# Designing a minibinder against a Bacillota MoaD/ThiS family protein

Target sequence: MVRVLFFAGIREITRAKETRVAAGSVEELLRELAARYGPKFQSAVYGPDGLSREAILILNGRHLAHLPDGLKTKLVPGDTVSIFPLVAGG

Starting binder, 90 residues: DNPGPYVEFLDENLHEDPVEVLKTFAQGLEGDLKAEAERLIKRLEEKVDEMSSEKARRMATMIANFMIFKPQTPETMRKALSLVRELLNQ

Co-folded model of the target and the binder:
Amino acid sequence: MVRVLFFAGIREITRAKETRVAAGSVEELLRELAARYGPKFQSAVYGPDGLSREAILILNGRHLAHLPDGLKTKLVPGDTVSIFPLVAGG
Amino acid sequence: DNPGPYVEFLDENLHEDPVEVLKTFAQGLEGDLKAEAERLIKRLEEKVDEMSSEKARRMATMIANFMIFKPQTPETMRKALSLVRELLNQ
């Protein structure tokens, strides 16, 4: 199981501080979360071209944008994924 | 270059989990930096119940902004831990 932490406005959508998901990749994890939490979560995380620019994923303390495989990054049991919203200024 | 400890990104509601945010940050560290982070986590756990909601939010926001917006280099990570230490010493 992968531990998923929800922060800020994401927590408002899920009404949960954390959850656990069996997933082998980040994209599989996001699909499971979207199915679990519904359209508001889907809108917060996905954009027209894949992952929304309004969503920040941190895998084991590392920003997903810095990982070469992106959404295809593999996950193993014990991994932690943290999901933050990006709130644009101005 | 860094305009201050209060960054525009994070939702005002992040304040309740500086311990979890610091633990998440520490997962991406290695060696001496990880050891320092774990010592700071223990100090934070001892003080968090006495910490004002505003100070907790400032700390959580500051750490999260390092993970999201700064290069994940030893220099940047060391700077983040230095600021955590300063906030804990207040």

The target's site centred on strands bearing Leu5, Phe7, Ile56, Ile58, Thr80 and Phe84. Around them lay Arg11, the stretch from Asn60 to His66, and the tail containing Leu86 and Val87. The binder approached with its first and third helices and neighbouring loops.

All structures and binding outcomes here were computed, not measured. Each mutant was made from the baseline, the best binder so far, and compared with it.

## Mutant 1

Glutamate 20 to asparagine: a worse binder, by prediction. In the binder's first helix, Glu20 had formed a salt bridge with target Arg3. The mutant had no reliable pose, but short, neutral asparagine plausibly offered neither charge pairing nor much nonpolar surface. The baseline stayed.

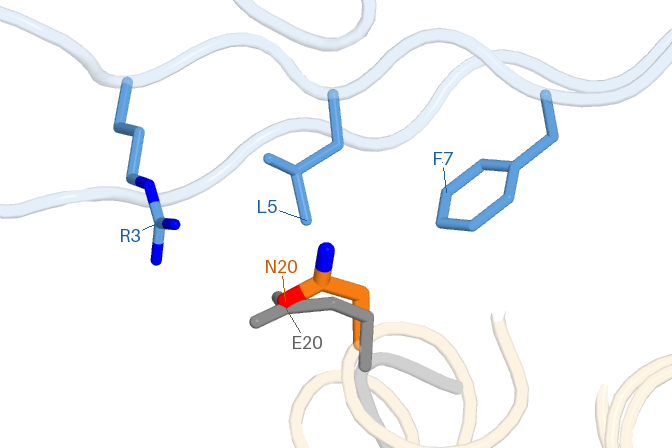
Glutamate 20 to asparagine near target Arg3, Leu5 and Phe7, with the old side chain gray, the new one orange and target residues blue. These views use one predicted model apiece and draw its polar contacts as dashes; the description keeps to bonds found in a majority of the models.

## Mutant 2

The thing to know about phenylalanine 9 to leucine, leucine 14 to isoleucine and alanine 64 to tyrosine is that together they left predicted binding about the same. The binder's loop residues Phe9 and Leu14 had rested on target Pro85 and on Phe7 and Phe84, respectively, while its Ala64 grazed target Phe84. No dependable pose emerged to explain the result, and the changes were dropped.

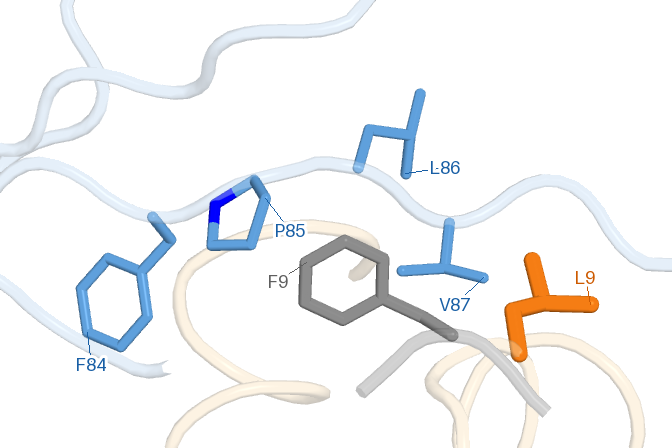
Phenylalanine 9 to leucine, laid onto the earlier pose, beside target Phe84, Pro85, Leu86 and Val87.

## Mutant 3

Predicted binding after glutamine 27 to methionine was stronger. In the binder's first helix, Gln27 had lain against target Asn60 and hydrogen-bonded to Thr80. Methionine packed against both, suggesting that a flexible nonpolar chain served better than the hydrogen bond. Elsewhere, binder Met67 reached target Phe84, and binder Glu16 lost its salt bridge to target Arg11. This became the baseline.

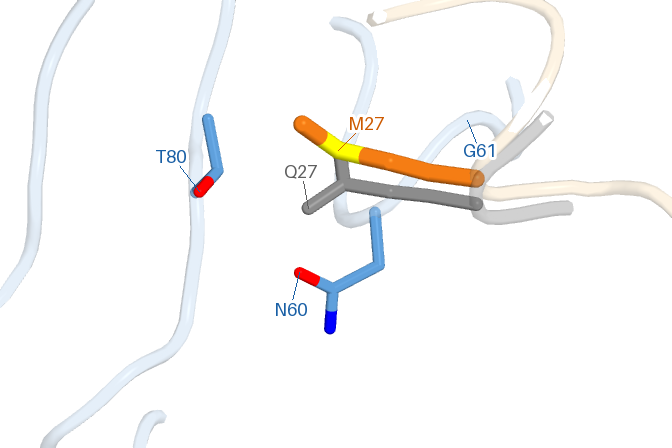
Glutamine 27 to methionine beside target Asn60, Gly61 and Thr80.

## Mutant 4

Changing glutamate 20 to leucine and alanine 64 to glutamate made predicted binding far weaker. Binder Glu20 had touched target Arg3 and Phe7, and Ala64, in the third helix, had sat against target Phe84. Placing a charge beside that ring may have been costly, but the pose was uncertain and neither change was isolated. Both were discarded.

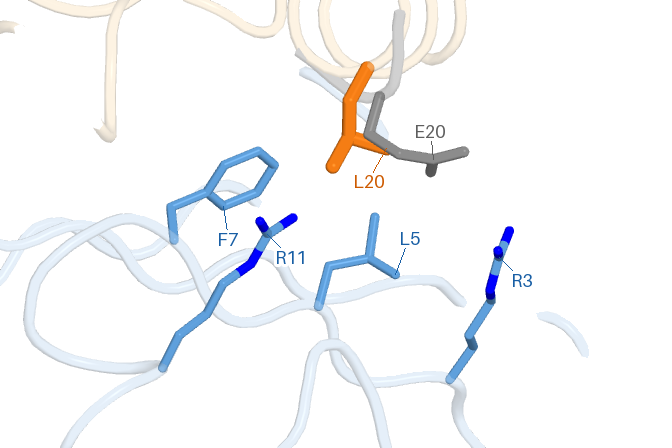
Glutamate 20 to leucine near target Arg3, Leu5, Phe7 and Arg11.

## Mutant 5

Proline 3 to serine with threonine 24 to isoleucine: a better predicted binder. Binder position 3 made no lasting target contact either way. In the first helix, Thr24 had only skimmed the target, whereas Ile24 settled onto target Leu5 and Phe7. Replacing a hydroxyl with hydrocarbon probably suited this greasy patch, although the changes were not separated and binder Met67 left target Phe84. Both entered the baseline.

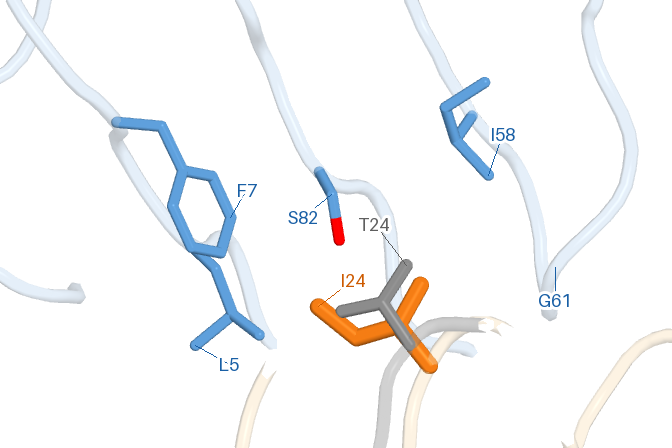
Threonine 24 to isoleucine among target Leu5, Phe7, Ile58, Gly61 and Ser82.

## Mutant 6

Glutamate 16 to phenylalanine and methionine 27 to leucine together weakened the modelled interaction. The new loop ring at binder position 16 added target Phe84 to an existing Phe7 contact, and Leu27 still met target Asn60 and Thr80. However, binder Gln72 lost its hydrogen bonds to target Gly61, His63 and His66, which may have outweighed the added packing. The baseline stayed.

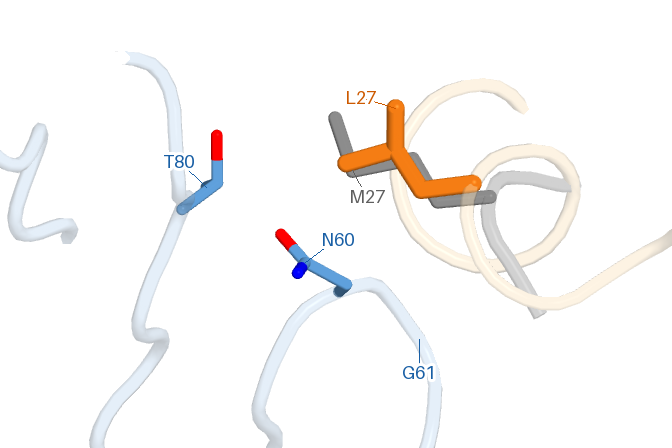
Methionine 27 to leucine beside target Asn60, Gly61 and Thr80.

## Mutant 7

Binding after asparagine 13 to glutamate and valine 21 to isoleucine was predicted to be stronger. Binder loop position 13 merely brushed the target, first at Ala8, then at Val87. In the first helix, Val21 had scarcely reached target Phe7, while Ile21 packed against both Phe7 and Phe84. The extra carbon was the likelier contributor, though it was not tested alone. Both changes were kept.

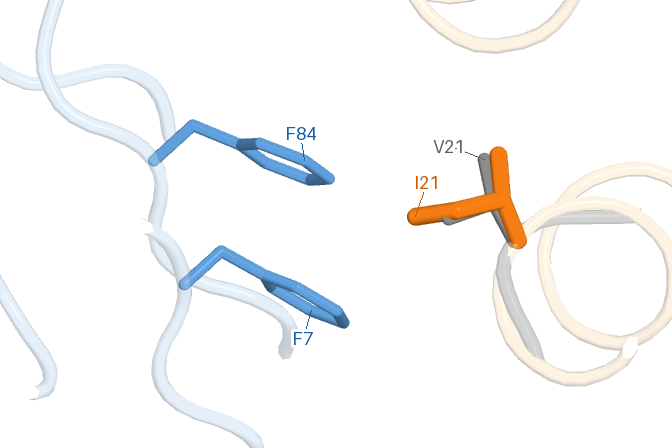
Valine 21 to isoleucine beside target Phe7 and Phe84.

## Mutant 8

Changing glycine 4 to tyrosine, glutamate 20 to leucine and lysine 70 to glycine made computed binding stronger. Binder Leu20 gave up the salt bridge to target Arg3 but stayed on Phe7, plausibly extending the nonpolar face of the first helix. In the binder's loops, Tyr4 found no steady partner, Gly70 grazed target His66, and Phe9 left target Val87. No single change could be credited, but leucine's presence here cast suspicion on Glu64 in mutant 4. All three joined the baseline.

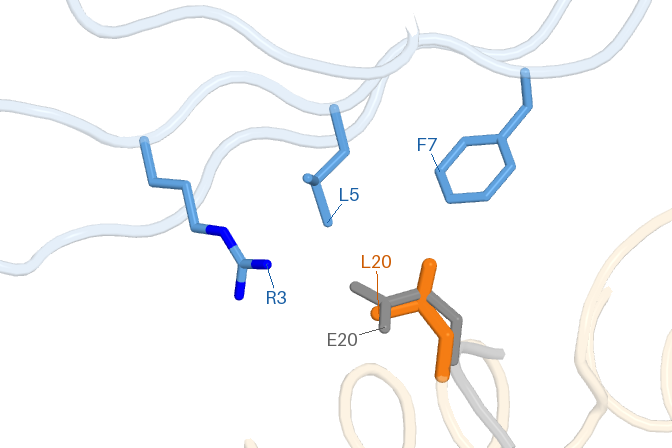
Glutamate 20 to leucine near target Arg3, Leu5 and Phe7.

## Mutant 9

Tyrosine 4 to phenylalanine, leucine 10 to alanine and glutamate 16 to aspartate: a worse binder in the model. None of the new loop residues held a target contact. Binder Glu16 had by now regained its salt bridge to target Arg11 while resting on Phe7, and aspartate was perhaps too short for either. The pose shifted, bringing binder Glu13 near the like charge of target Glu12 and drawing binder Gln72 off target residues 61 to 63. Nothing was kept.

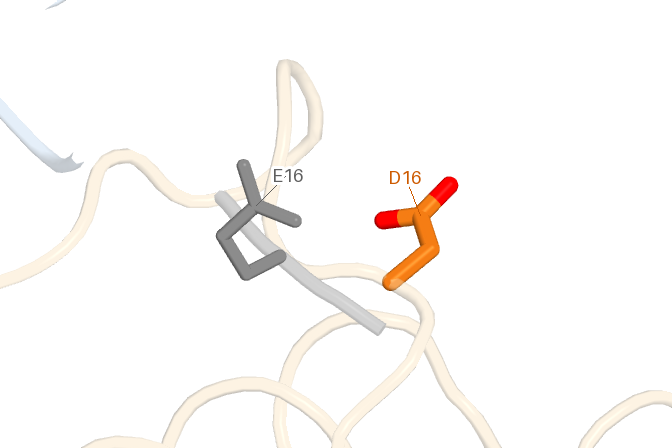
Glutamate 16 to aspartate, with the old binder laid onto the new pose and no target residue close enough to draw.

## Mutant 10

The thing to know about isoleucine 24 to alanine with methionine 27 to alanine is that it greatly weakened the predicted interaction. Binder Ala24 only skimmed target Leu5 and Phe7, and Ala27 kept target Thr80 but lost Asn60. The first helix probably needed the missing bulk. In the shifted pose, binder Glu16 lost its contacts, and new salt bridges from binder Asp17 to target Arg11 and Lys17 did not compensate. The baseline stayed.

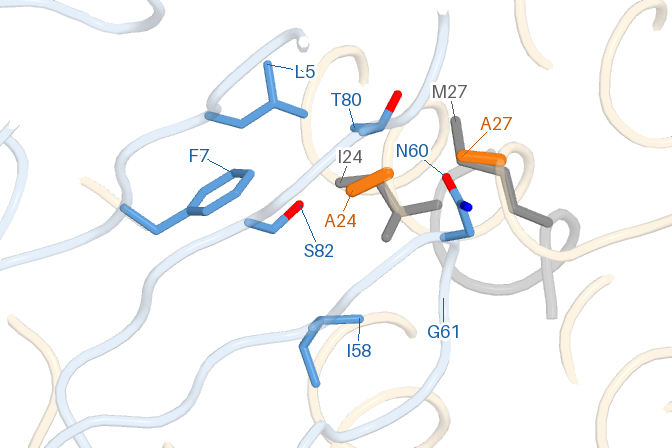
Isoleucine 24 and methionine 27 to alanine near target Leu5, Phe7, Asn60 and Thr80.

## Mutant 11

Modelled binding after phenylalanine 69 to leucine and glutamine 72 to serine was about the same. Binder position 69, in the third helix, lost target Leu86. Ser72, in the following loop, still touched target Arg62 but lacked glutamine's hydrogen bonds. The pose moved, and binder Tyr6 met target Leu86 and bonded to Val87 through the backbone, while binder Val7 reached target Phe84. These gains may have offset the losses. The changes were not kept.

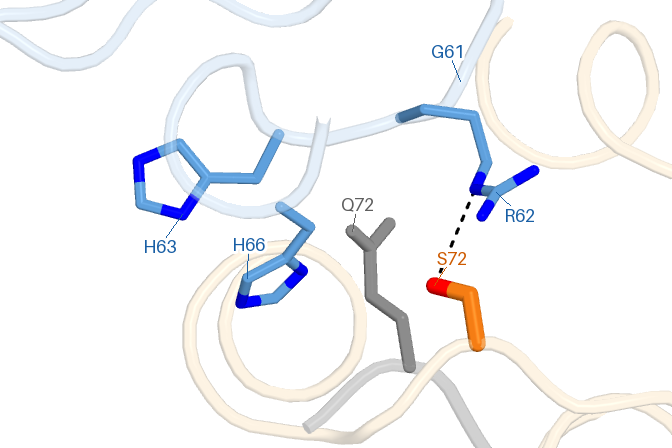
Glutamine 72 to serine beside target Gly61, Arg62, His63 and His66.

## Mutant 12

Changing glutamine 72 to serine and leucine 81 to phenylalanine made expected binding far weaker. This time binder Ser72 held no target contact, nor did position 81 in the fourth helix. The pose shifted, and binder Phe25 replaced Met67 on target Ile58. Serine had been tolerated in mutant 11, so either its cost depended on context or Phe81 disturbed the binder's own packing. Both were dropped.

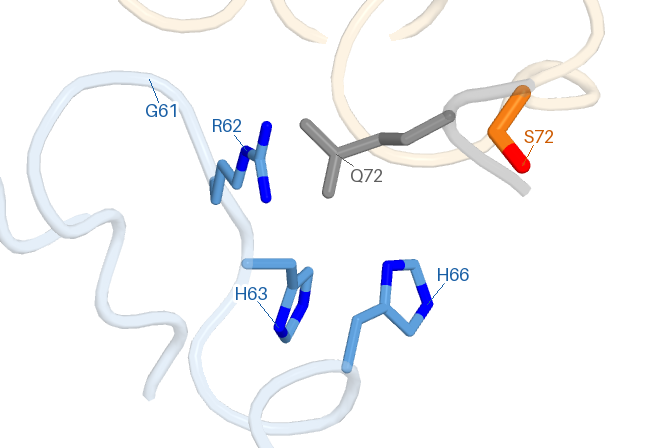
Glutamine 72 to serine near target Gly61, Arg62, His63 and His66.

## Mutant 13

Methionine 27 to tyrosine with isoleucine 68 to tyrosine: a far worse predicted binder. Binder Met27 had fitted against target Asn60 and Thr80, and Ile68, in the third helix, against target Ile56 and Phe84. A rigid ring may have been too bulky at either spot, but no trustworthy pose was available to tell. The baseline stayed.

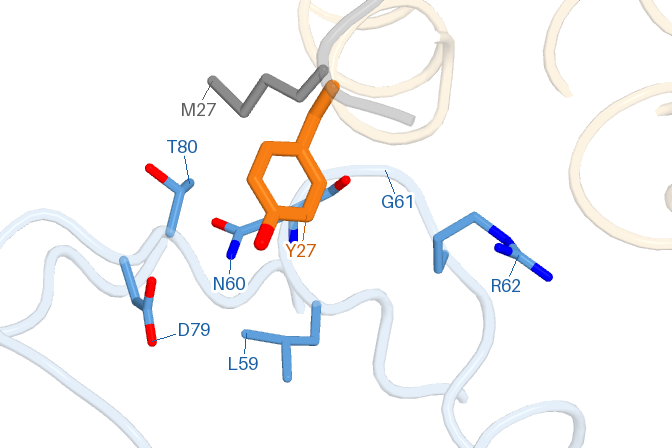
Methionine 27 to tyrosine, laid onto the earlier pose, near target Asn60, Gly61, Asp79 and Thr80.

## Mutant 14

Leucine 10 to isoleucine and isoleucine 24 to glutamine together sharply weakened the computed interaction. Binder position 10 remained peripheral. Gln24 kept target Leu5 but lost Phe7, suggesting that an amide suited this nonpolar patch poorly. The pose also moved, and binder Gln72 let go of target residues 61 to 63. Neither change was kept.

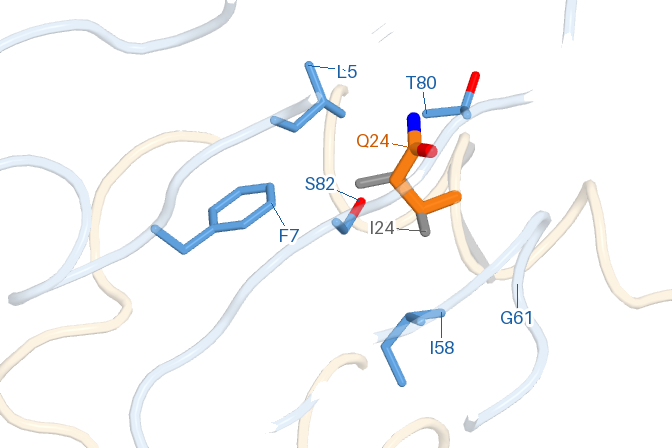
Isoleucine 24 to glutamine among target Leu5, Phe7, Ile58 and Ser82.

## Mutant 15

Predicted binding after leucine 10 to isoleucine, glutamate 16 to methionine and leucine 20 to lysine was far weaker. Binder positions 10 and 16 lost touch with the target, ending the salt bridge to its Arg11. Lys20 still lay on target Phe7 but put a positive charge near Arg3 and Arg11, where repulsion was likely. The pose shifted, again costing binder Gln72 its backbone partners. The baseline stayed.

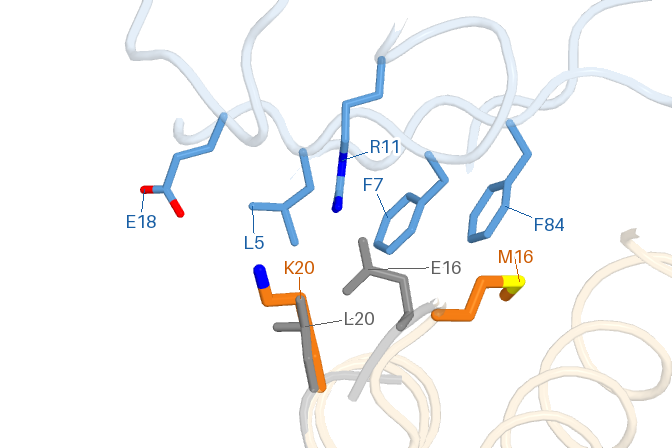
Leucine 20 to lysine and glutamate 16 to methionine near target Leu5, Phe7, Arg11 and Phe84.

## Mutant 16

Changing glutamate 16 to glycine, isoleucine 21 to leucine and glutamine 72 to isoleucine made modelled binding far weaker. Binder Leu21 preserved the contacts with target Phe7 and Phe84, but Gly16 lost Phe7 and Arg11. Binder Ile72 leaned on target His66 with a side chain unable to hydrogen-bond. Losing polar anchors at both loops may explain the result and the shifted pose. The changes were discarded.

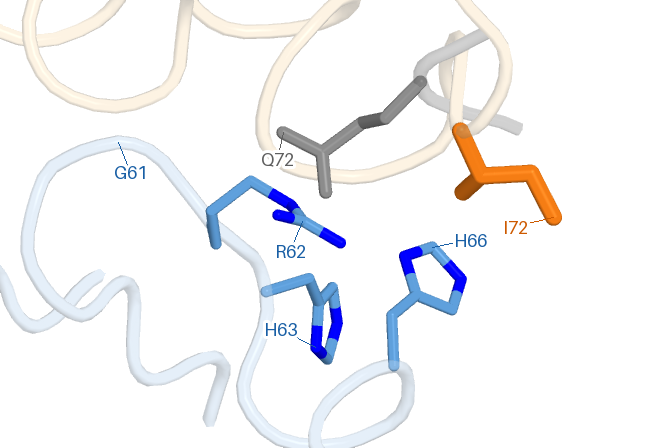
Glutamine 72 to isoleucine beside target Gly61, Arg62, His63 and His66.

## The final design and what the target wants

Mutant 8 was the best overall, with a confidently modelled interface and far stronger predicted binding than the start. It carried Ser3, Tyr4, Glu13, Leu20, Ile21, Ile24, Met27 and Gly70.

Final sequence: DNSYPYVEFLDEELHEDPVLILKIFAMGLEGDLKAEAERLIKRLEEKVDEMSSEKARRMATMIANFMIFGPQTPETMRKALSLVRELLNQ

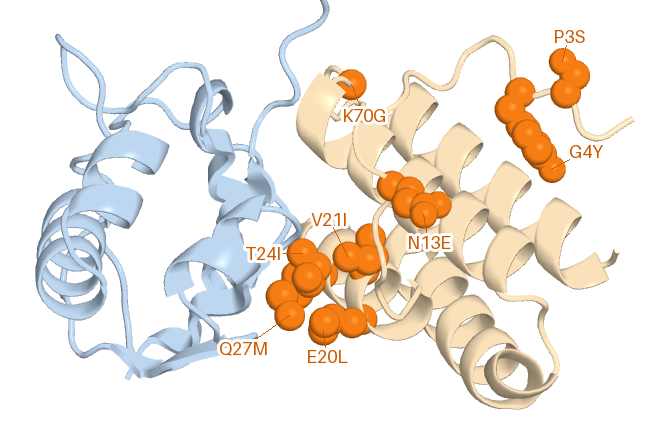
The whole final complex, with the target pale blue, the binder pale orange and side chains that differ from the start as orange spheres.

The predictions favored a nonpolar face on the binder's first helix: Leu20, Ile21 and Ile24 over target Leu5, Phe7 and Phe84, then flexible Met27 against target Asn60 and Thr80. Only methionine's benefit was shown in isolation. Binder Gly28 added a backbone hydrogen bond to target Asn60, and the third helix laid hydrophobic Met67, Ile68 and Phe69 on target Ile58, Ile56 and Leu86, respectively.

At the edges, the predictions favored long polar side chains: binder Glu16 reaching target Arg11, and binder Gln72 bonding to target His66 and the backbone of Gly61 and His63. Gln72 was replaced without predicted loss only when new contacts formed elsewhere.

They disfavored asparagine at binder position 20 and, on evidence from combined changes, lysine at 20, small or polar residues at 24, alanine or leucine at 27, tyrosines at 27 and 68, glutamate at 64, and giving up glutamate at 16.